# Fitting a minibinder to a DUF4404 protein

How can a small protein cover greasy helical surfaces while accommodating the polar groups among them? That is the problem posed by this site on a DUF4404 domain-containing protein from Chlorobiaceae.

Target sequence: MEQQQLQELLTKLHAELEHVETVDESTVAVLAQLREDIQKLVHEGDAHIKEPEPVSERLGEALKHFETDHPRLSLAIQHVLDSLARMGI

Starting 66-residue minibinder: SSKDEEKIKIILILIILIIIITIETKYLVKELKKSGEASEEEIKEIKKEAKEIVKKIKKMIKKLLN

Folding the sequences together gives this model.
Amino acid sequence: MEQQQLQELLTKLHAELEHVETVDESTVAVLAQLREDIQKLVHEGDAHIKEPEPVSERLGEALKHFETDHPRLSLAIQHVLDSLARMGI
Amino acid sequence: SSKDEEKIKIILILIILIIIITIETKYLVKELKKSGEASEEEIKEIKKEAKEIVKKIKKMIKKLLN
């Protein structure tokens, strides 16, 4: 049930991502920093994901950038985060 | 519980990667079309590669959820 809910939320998230036509440069810069943080996390923790809190904080920054111009995408991301929190994070 | 928490953290990272790849690819394609320095074939290949990566990530999430 939670797994099916998450899959449905991911489908909605992907649909909202497809509707994004423009993203300002500052939002892309925040996402690029997030990519670097993930690469370091994966590289250092071979089979072990350490604390993802720096990644979560940068995603929060990106959400603020999306909220003004892409409120439906921001909401879709928040719904996914809420679902993951209910599953144990 | 500890293993379940680790799985959910991995799923979070994978979802974030889908967001990053999709948005960064859209931005890159738009900039390449604007500059005119990439052919339509090169742009098509960039989109294809991004789609394939996102597809793999979705499969990984599905497997972790099962």

All structures and effects on binding described here come from calculation rather than experiment. Each trial makes substitutions in the working design, the best binder so far. Residues belong to the binder unless marked as the target's.

## Trial 1

What follows from changing isoleucine 8 to alanine, lysine 9 to histidine and methionine 60 to glutamine?

Result: The set is predicted to be very harmful. Ala8 keeps target Ile89 but loses target Leu84 and Met87, probably leaving greasy surface uncovered. His9 loses target Ile49 and Pro52, while position 60 stays outside the interface.

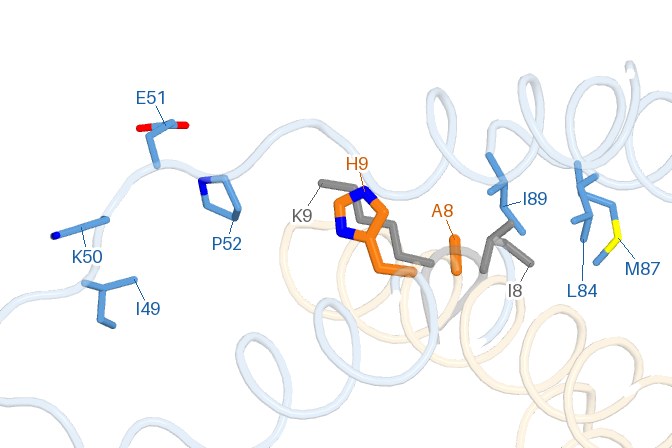
Isoleucine 8 to alanine and lysine 9 to histidine (old gray, new orange), with target Pro52, Leu84 and Ile89 (blue). Throughout, dashed lines are the polar contacts of just the one model drawn; only those that persist from model to model count as bonds in the text.

## Trial 2

How do threonine 22 to methionine, glutamate 24 to leucine and lysine 26 to glutamine fare?

Result: The calculation strongly disfavors them and finds no reliable binding arrangement. Losing Glu24's salt bridge to target Arg35 may contribute.

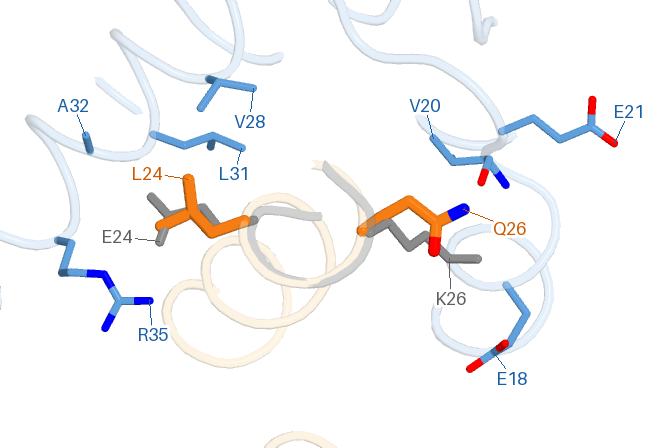
Glutamate 24 to leucine and lysine 26 to glutamine, overlaid on the earlier pose near target Glu18 and Arg35.

## Trial 3

What about glutamate 5 to arginine, lysine 58 to phenylalanine and lysine 62 to aspartate?

Result: Predicted to be helpful, all three enter the working design. Phe58 gives up a hydrogen bond to target His14 but lies against both it and target Leu10. Asp62 gains a hydrogen bond to target Gln7, while Arg5 remains peripheral. Either new contact could explain the gain.

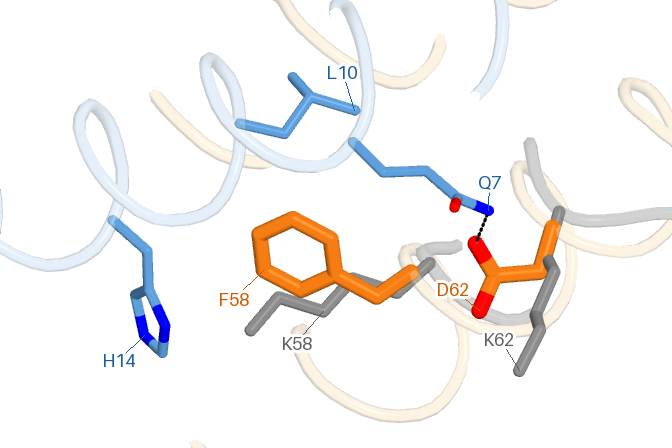
Lysine 58 to phenylalanine and lysine 62 to aspartate, with target Gln7, Leu10 and His14.

## Trial 4

What comes of arginine 5 to glutamine, glutamate 6 to serine and aspartate 62 to isoleucine?

Result: The calculation disfavors them. Ile62 meets target Gln7 but cannot hydrogen-bond to its amide, a plausible cost since positions 5 and 6 have little contact to lose.

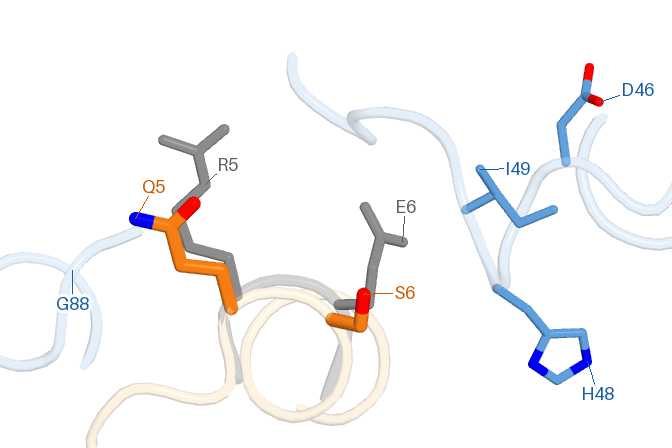
Arginine 5 to glutamine and glutamate 6 to serine, near target Ile49 and Gly88.

## Trial 5

How do isoleucine 8 to leucine, isoleucine 16 to leucine and glutamate 24 to proline perform?

Result: They are predicted to be very harmful, leaving the binder's placement uncertain. Proline removes the salt bridge and may distort the first helix, so the leucines cannot be judged separately.

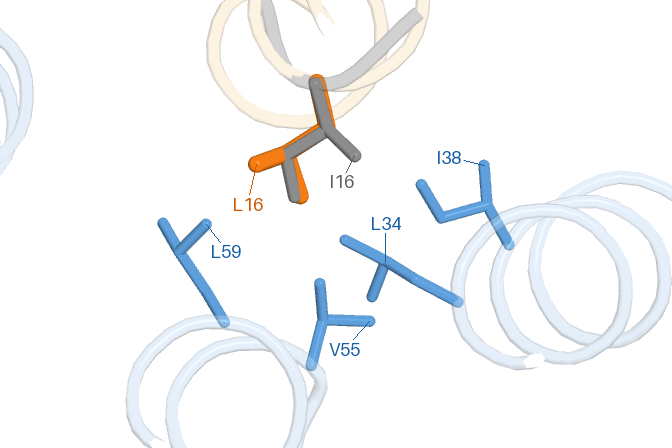
Isoleucine 16 to leucine, among target Leu34, Ile38 and Leu59.

## Trial 6

What happens with aspartate 4 to methionine, isoleucine 23 to leucine and lysine 26 to threonine?

Result: The set is predicted to be harmless but is not adopted. Leu23 additionally reaches target Leu73. Thr26 trades backbone hydrogen bonds with target Glu18 and Val20 for contact with target Glu21 and Val23, perhaps an even exchange.

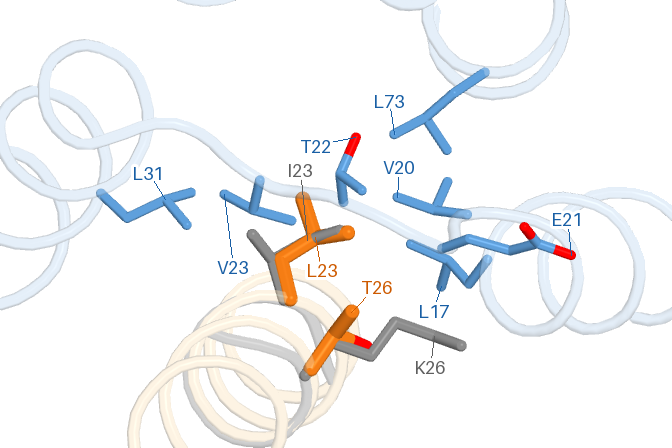
Isoleucine 23 to leucine and lysine 26 to threonine, near target Glu21, Val23 and Leu73.

## Trial 7

What is the effect of isoleucine 18 to methionine, lysine 26 to asparagine and valine 54 to serine?

Result: The combination is strongly disfavored by the calculation. Met18 reaches target Leu13, and Asn26 still hydrogen-bonds to the target backbone, though Ile23 loses target Val20. These contacts do not readily explain so large a drop.

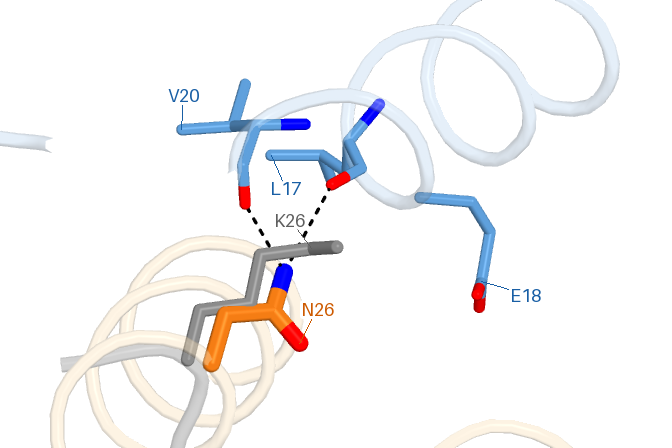
Lysine 26 to asparagine, beside target Leu17, Glu18 and Val20.

## Trial 8

How about aspartate 4 to methionine, isoleucine 18 to alanine and lysine 26 to threonine?

Result: They are predicted to be harmless, and the working design stands. Thr26 lies along the target loop from Val20 to Val23, possibly offsetting packing lost by Ile15 and Ile19. Position 18 only grazes the target either way.

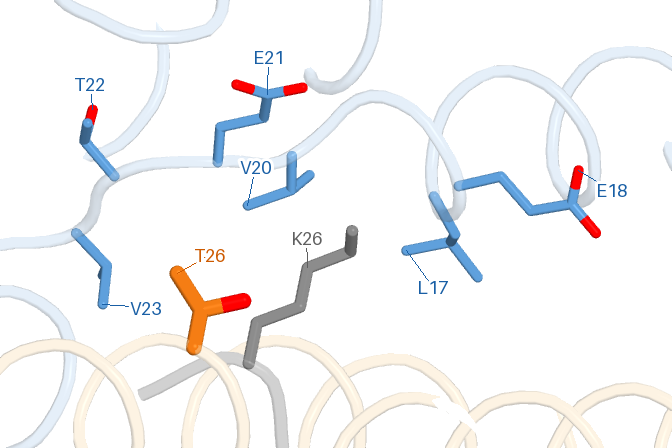
Lysine 26 to threonine, with target Val20 through Val23.

## Trial 9

Do glutamate 6 to isoleucine, lysine 30 to alanine and leucine 65 to methionine shift the prediction?

Result: The calculation rates them harmless, and none is kept. Positions 6 and 30 lose only glancing contacts, while Met65 preserves leucine's contacts with target Gln3, Leu6 and Gln7.

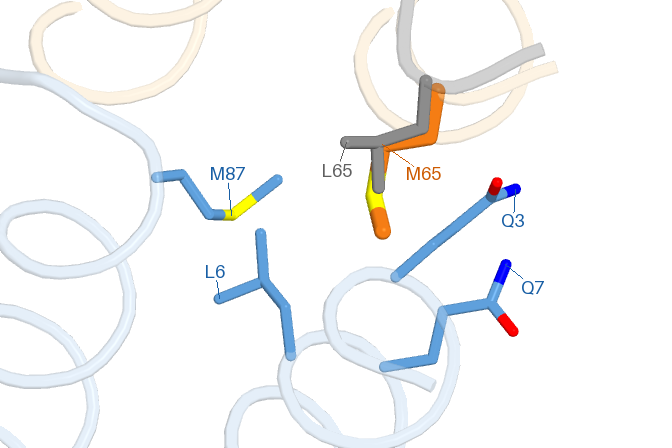
Leucine 65 to methionine, near target Gln3, Leu6 and Gln7.

## Trial 10

What follows from leucine 12 to lysine, isoleucine 20 to glutamate and isoleucine 23 to valine?

Result: The set is predicted to be very harmful, and no dependable complex emerges. Charges replace side chains that cover target Leu84, Ile89, Leu31 and Leu34, where burying a charge is probably costly.

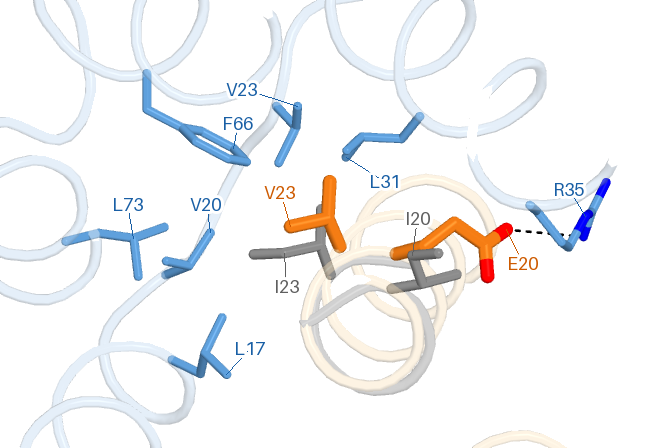
Isoleucine 20 to glutamate and isoleucine 23 to valine, near target Leu17, Leu31 and Arg35.

## Trial 11

How do isoleucine 13 to phenylalanine, isoleucine 20 to leucine and asparagine 66 to glutamate fare?

Result: The calculation strongly disfavors them and cannot place the binder reliably. In the working design, Ile13 meets target Ile38, and Ile20 meets target Leu31, Leu34 and Arg35. Both replacements remain hydrophobic, suggesting that shape matters too.

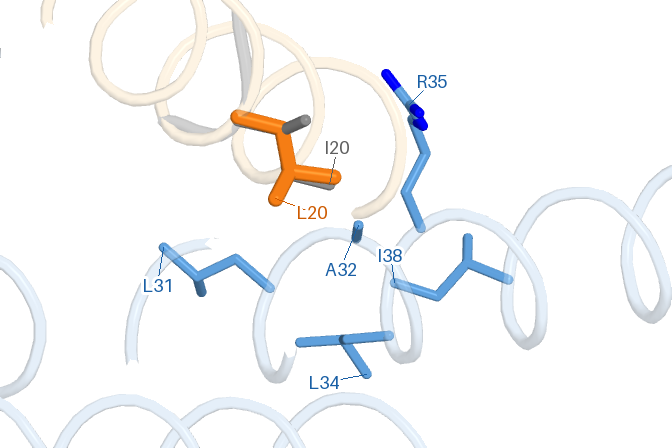
Isoleucine 20 to leucine, beside target Leu31, Leu34 and Arg35.

## Trial 12

What about isoleucine 23 to leucine, lysine 30 to glutamine and phenylalanine 58 to histidine?

Result: These are predicted to be harmless and are not carried forward. Leu23 adds target Leu73, and Gln30 hydrogen-bonds to the backbone of target Val23. His58 loses target Leu10 and His14, perhaps cancelling those gains.

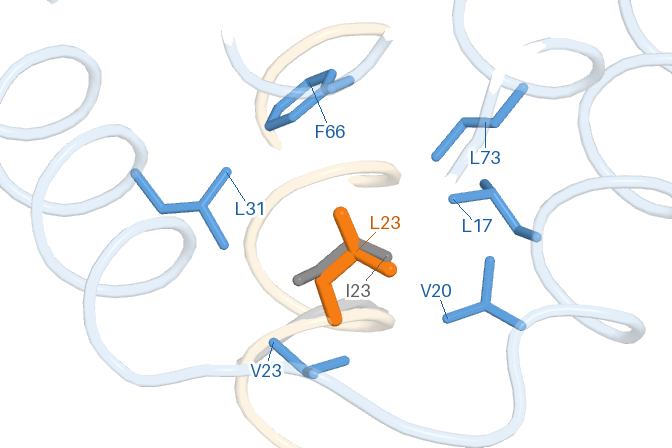
Isoleucine 23 to leucine, among target Val23, Leu31 and Leu73.

## Trial 13

What comes of lysine 3 to glutamate, lysine 9 to histidine and isoleucine 23 to leucine?

Result: The calculation favors neither version, so the working design stays. His9 rests against target Pro52 and Ile89, and Leu23 again reaches target Leu73. Tolerance of His9 here casts suspicion on Ala8 in trial 1.

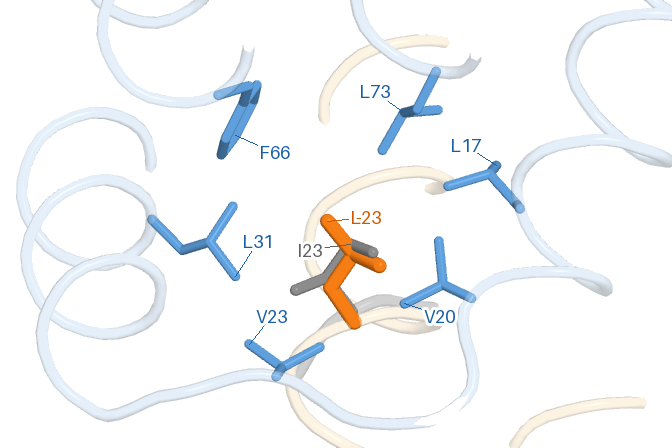
Isoleucine 23 to leucine, with target Leu17, Val20 and Leu73.

## Trial 14

What happens with arginine 5 to proline, isoleucine 23 to leucine and phenylalanine 58 to tyrosine?

Result: The set is favored by the calculation and joins the working design. Leu23 keeps isoleucine's partners and adds target Phe66 and Leu73. Tyr58 retains target His14 but not Leu10, and Pro5 makes no lasting contact. Fuller hydrophobic packing may help, but earlier sets containing Leu23 bring no gain, so it cannot take sole credit.

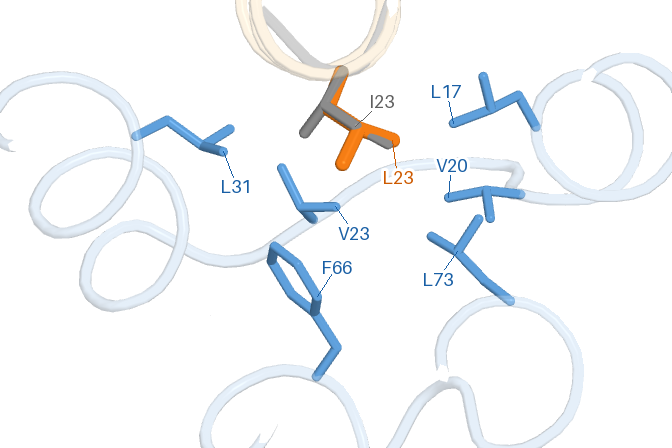
Isoleucine 23 to leucine, among target Leu31, Phe66 and Leu73.

## Trial 15

How do isoleucine 8 to alanine, lysine 9 to glutamine and tyrosine 58 to phenylalanine perform?

Result: Together they are predicted to be harmful. Phe58 keeps target His14, but Gln9 loses target Pro52, and Ala8 again loses target Leu84 and Met87. Alanine seems too short for this patch.

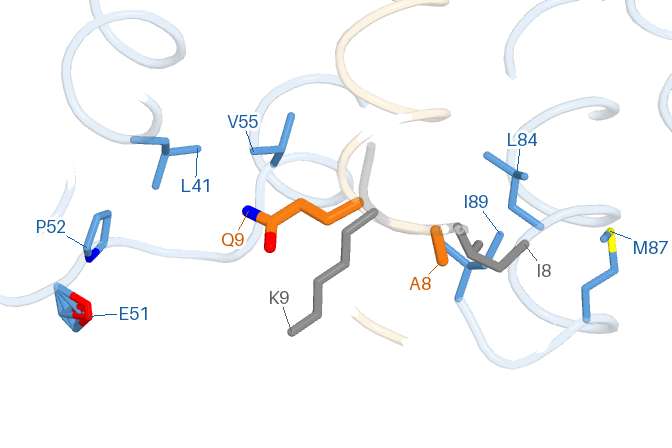
Isoleucine 8 to alanine and lysine 9 to glutamine, near target Pro52, Leu84 and Met87.

## Trial 16

What is the effect of isoleucine 20 to phenylalanine, glutamate 24 to lysine and lysine 30 to isoleucine?

Result: The calculation heavily disfavors them, yielding no trustworthy arrangement. Phe20 may crowd target Leu31 and Leu34, and Lys24 may repel target Arg35, glutamate's former partner.

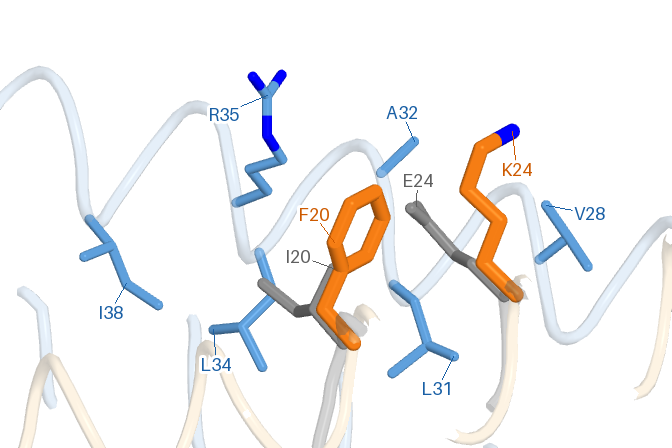
Isoleucine 20 to phenylalanine and glutamate 24 to lysine, beside target Leu31, Leu34 and Arg35.

## Trial 17

How about leucine 12 to alanine, aspartate 62 to leucine and leucine 65 to methionine?

Result: This combination is predicted to be very harmful. Ala12 scarcely reaches target Leu84 and Ile89, and Leu62 forfeits the hydrogen bond to target Gln7. Both are likelier causes than Met65, which is tolerated in trial 9.

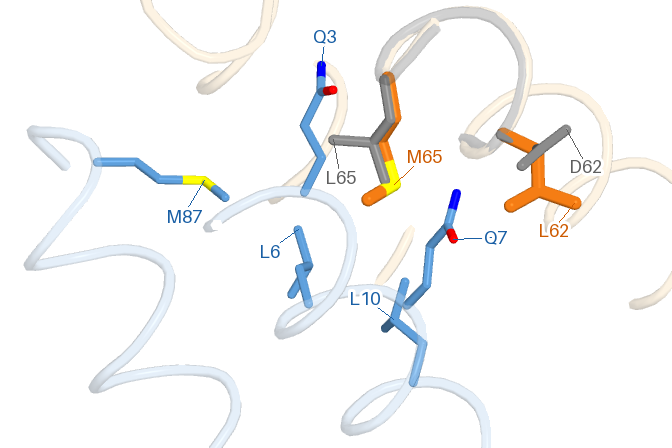
Aspartate 62 to leucine and leucine 65 to methionine, near target Gln3, Leu6 and Gln7.

## Trial 18

What follows from serine 2 to threonine, isoleucine 13 to tyrosine and lysine 26 to leucine?

Result: They are strongly disfavored by the calculation. Thr2 loses a hydrogen bond to target Gln3, Tyr13 leaves target Ile38 for Leu41 and Val55, and Leu26 loses lysine's hydrogen bonds to the target backbone. Any of these could contribute.

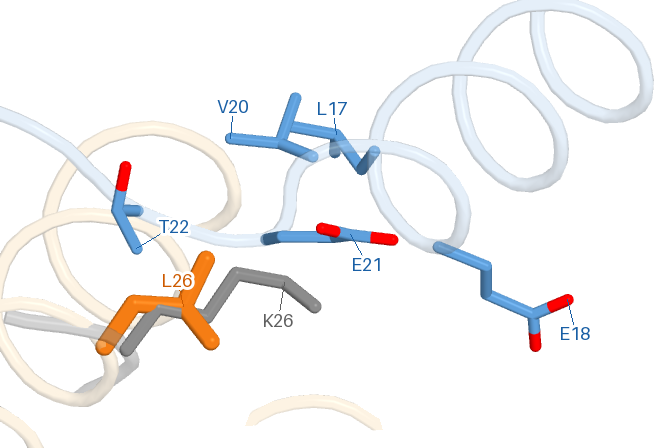
Lysine 26 to leucine, beside target Glu18, Val20 and Glu21.

## What the target wants

The best design comes from trial 14. It differs from the start at Pro5, Leu23, Tyr58 and Asp62, and is predicted to bind far better, with a confidently modelled interface.

Final sequence: SSKDPEKIKIILILIILIIIITLETKYLVKELKKSGEASEEEIKEIKKEAKEIVKKIYKMIDKLLN

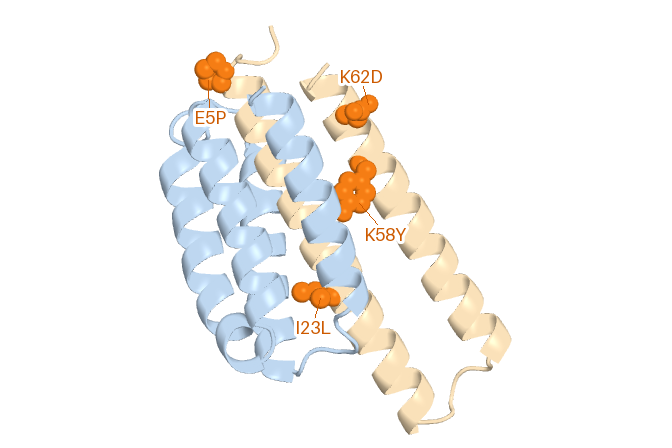
The final complex, with the target pale blue, the binder pale orange and substituted side chains as orange spheres.

Because substitutions come in groups, individual preferences are inferences. The predictions favor an aliphatic face on the binder's first helix: Ile8 and Leu12 against target Leu84 and Ile89, Ile13 and Ile16 against target Ile38, Ile20 against target Leu31 and Leu34, and Leu23 reaching target Phe66 and Leu73.

Around that face, they favor Glu24 paired with target Arg35, Asp62 hydrogen-bonded to target Gln7, and an aromatic residue at position 58 beside target His14. Position 26 accommodates lysine or threonine along the target loop. They disfavor sets that shrink positions 8 or 12, charge the hydrophobic face, put aromatic rings at 13 or 20, or replace Ile20 or Glu24 in any of the ways tried.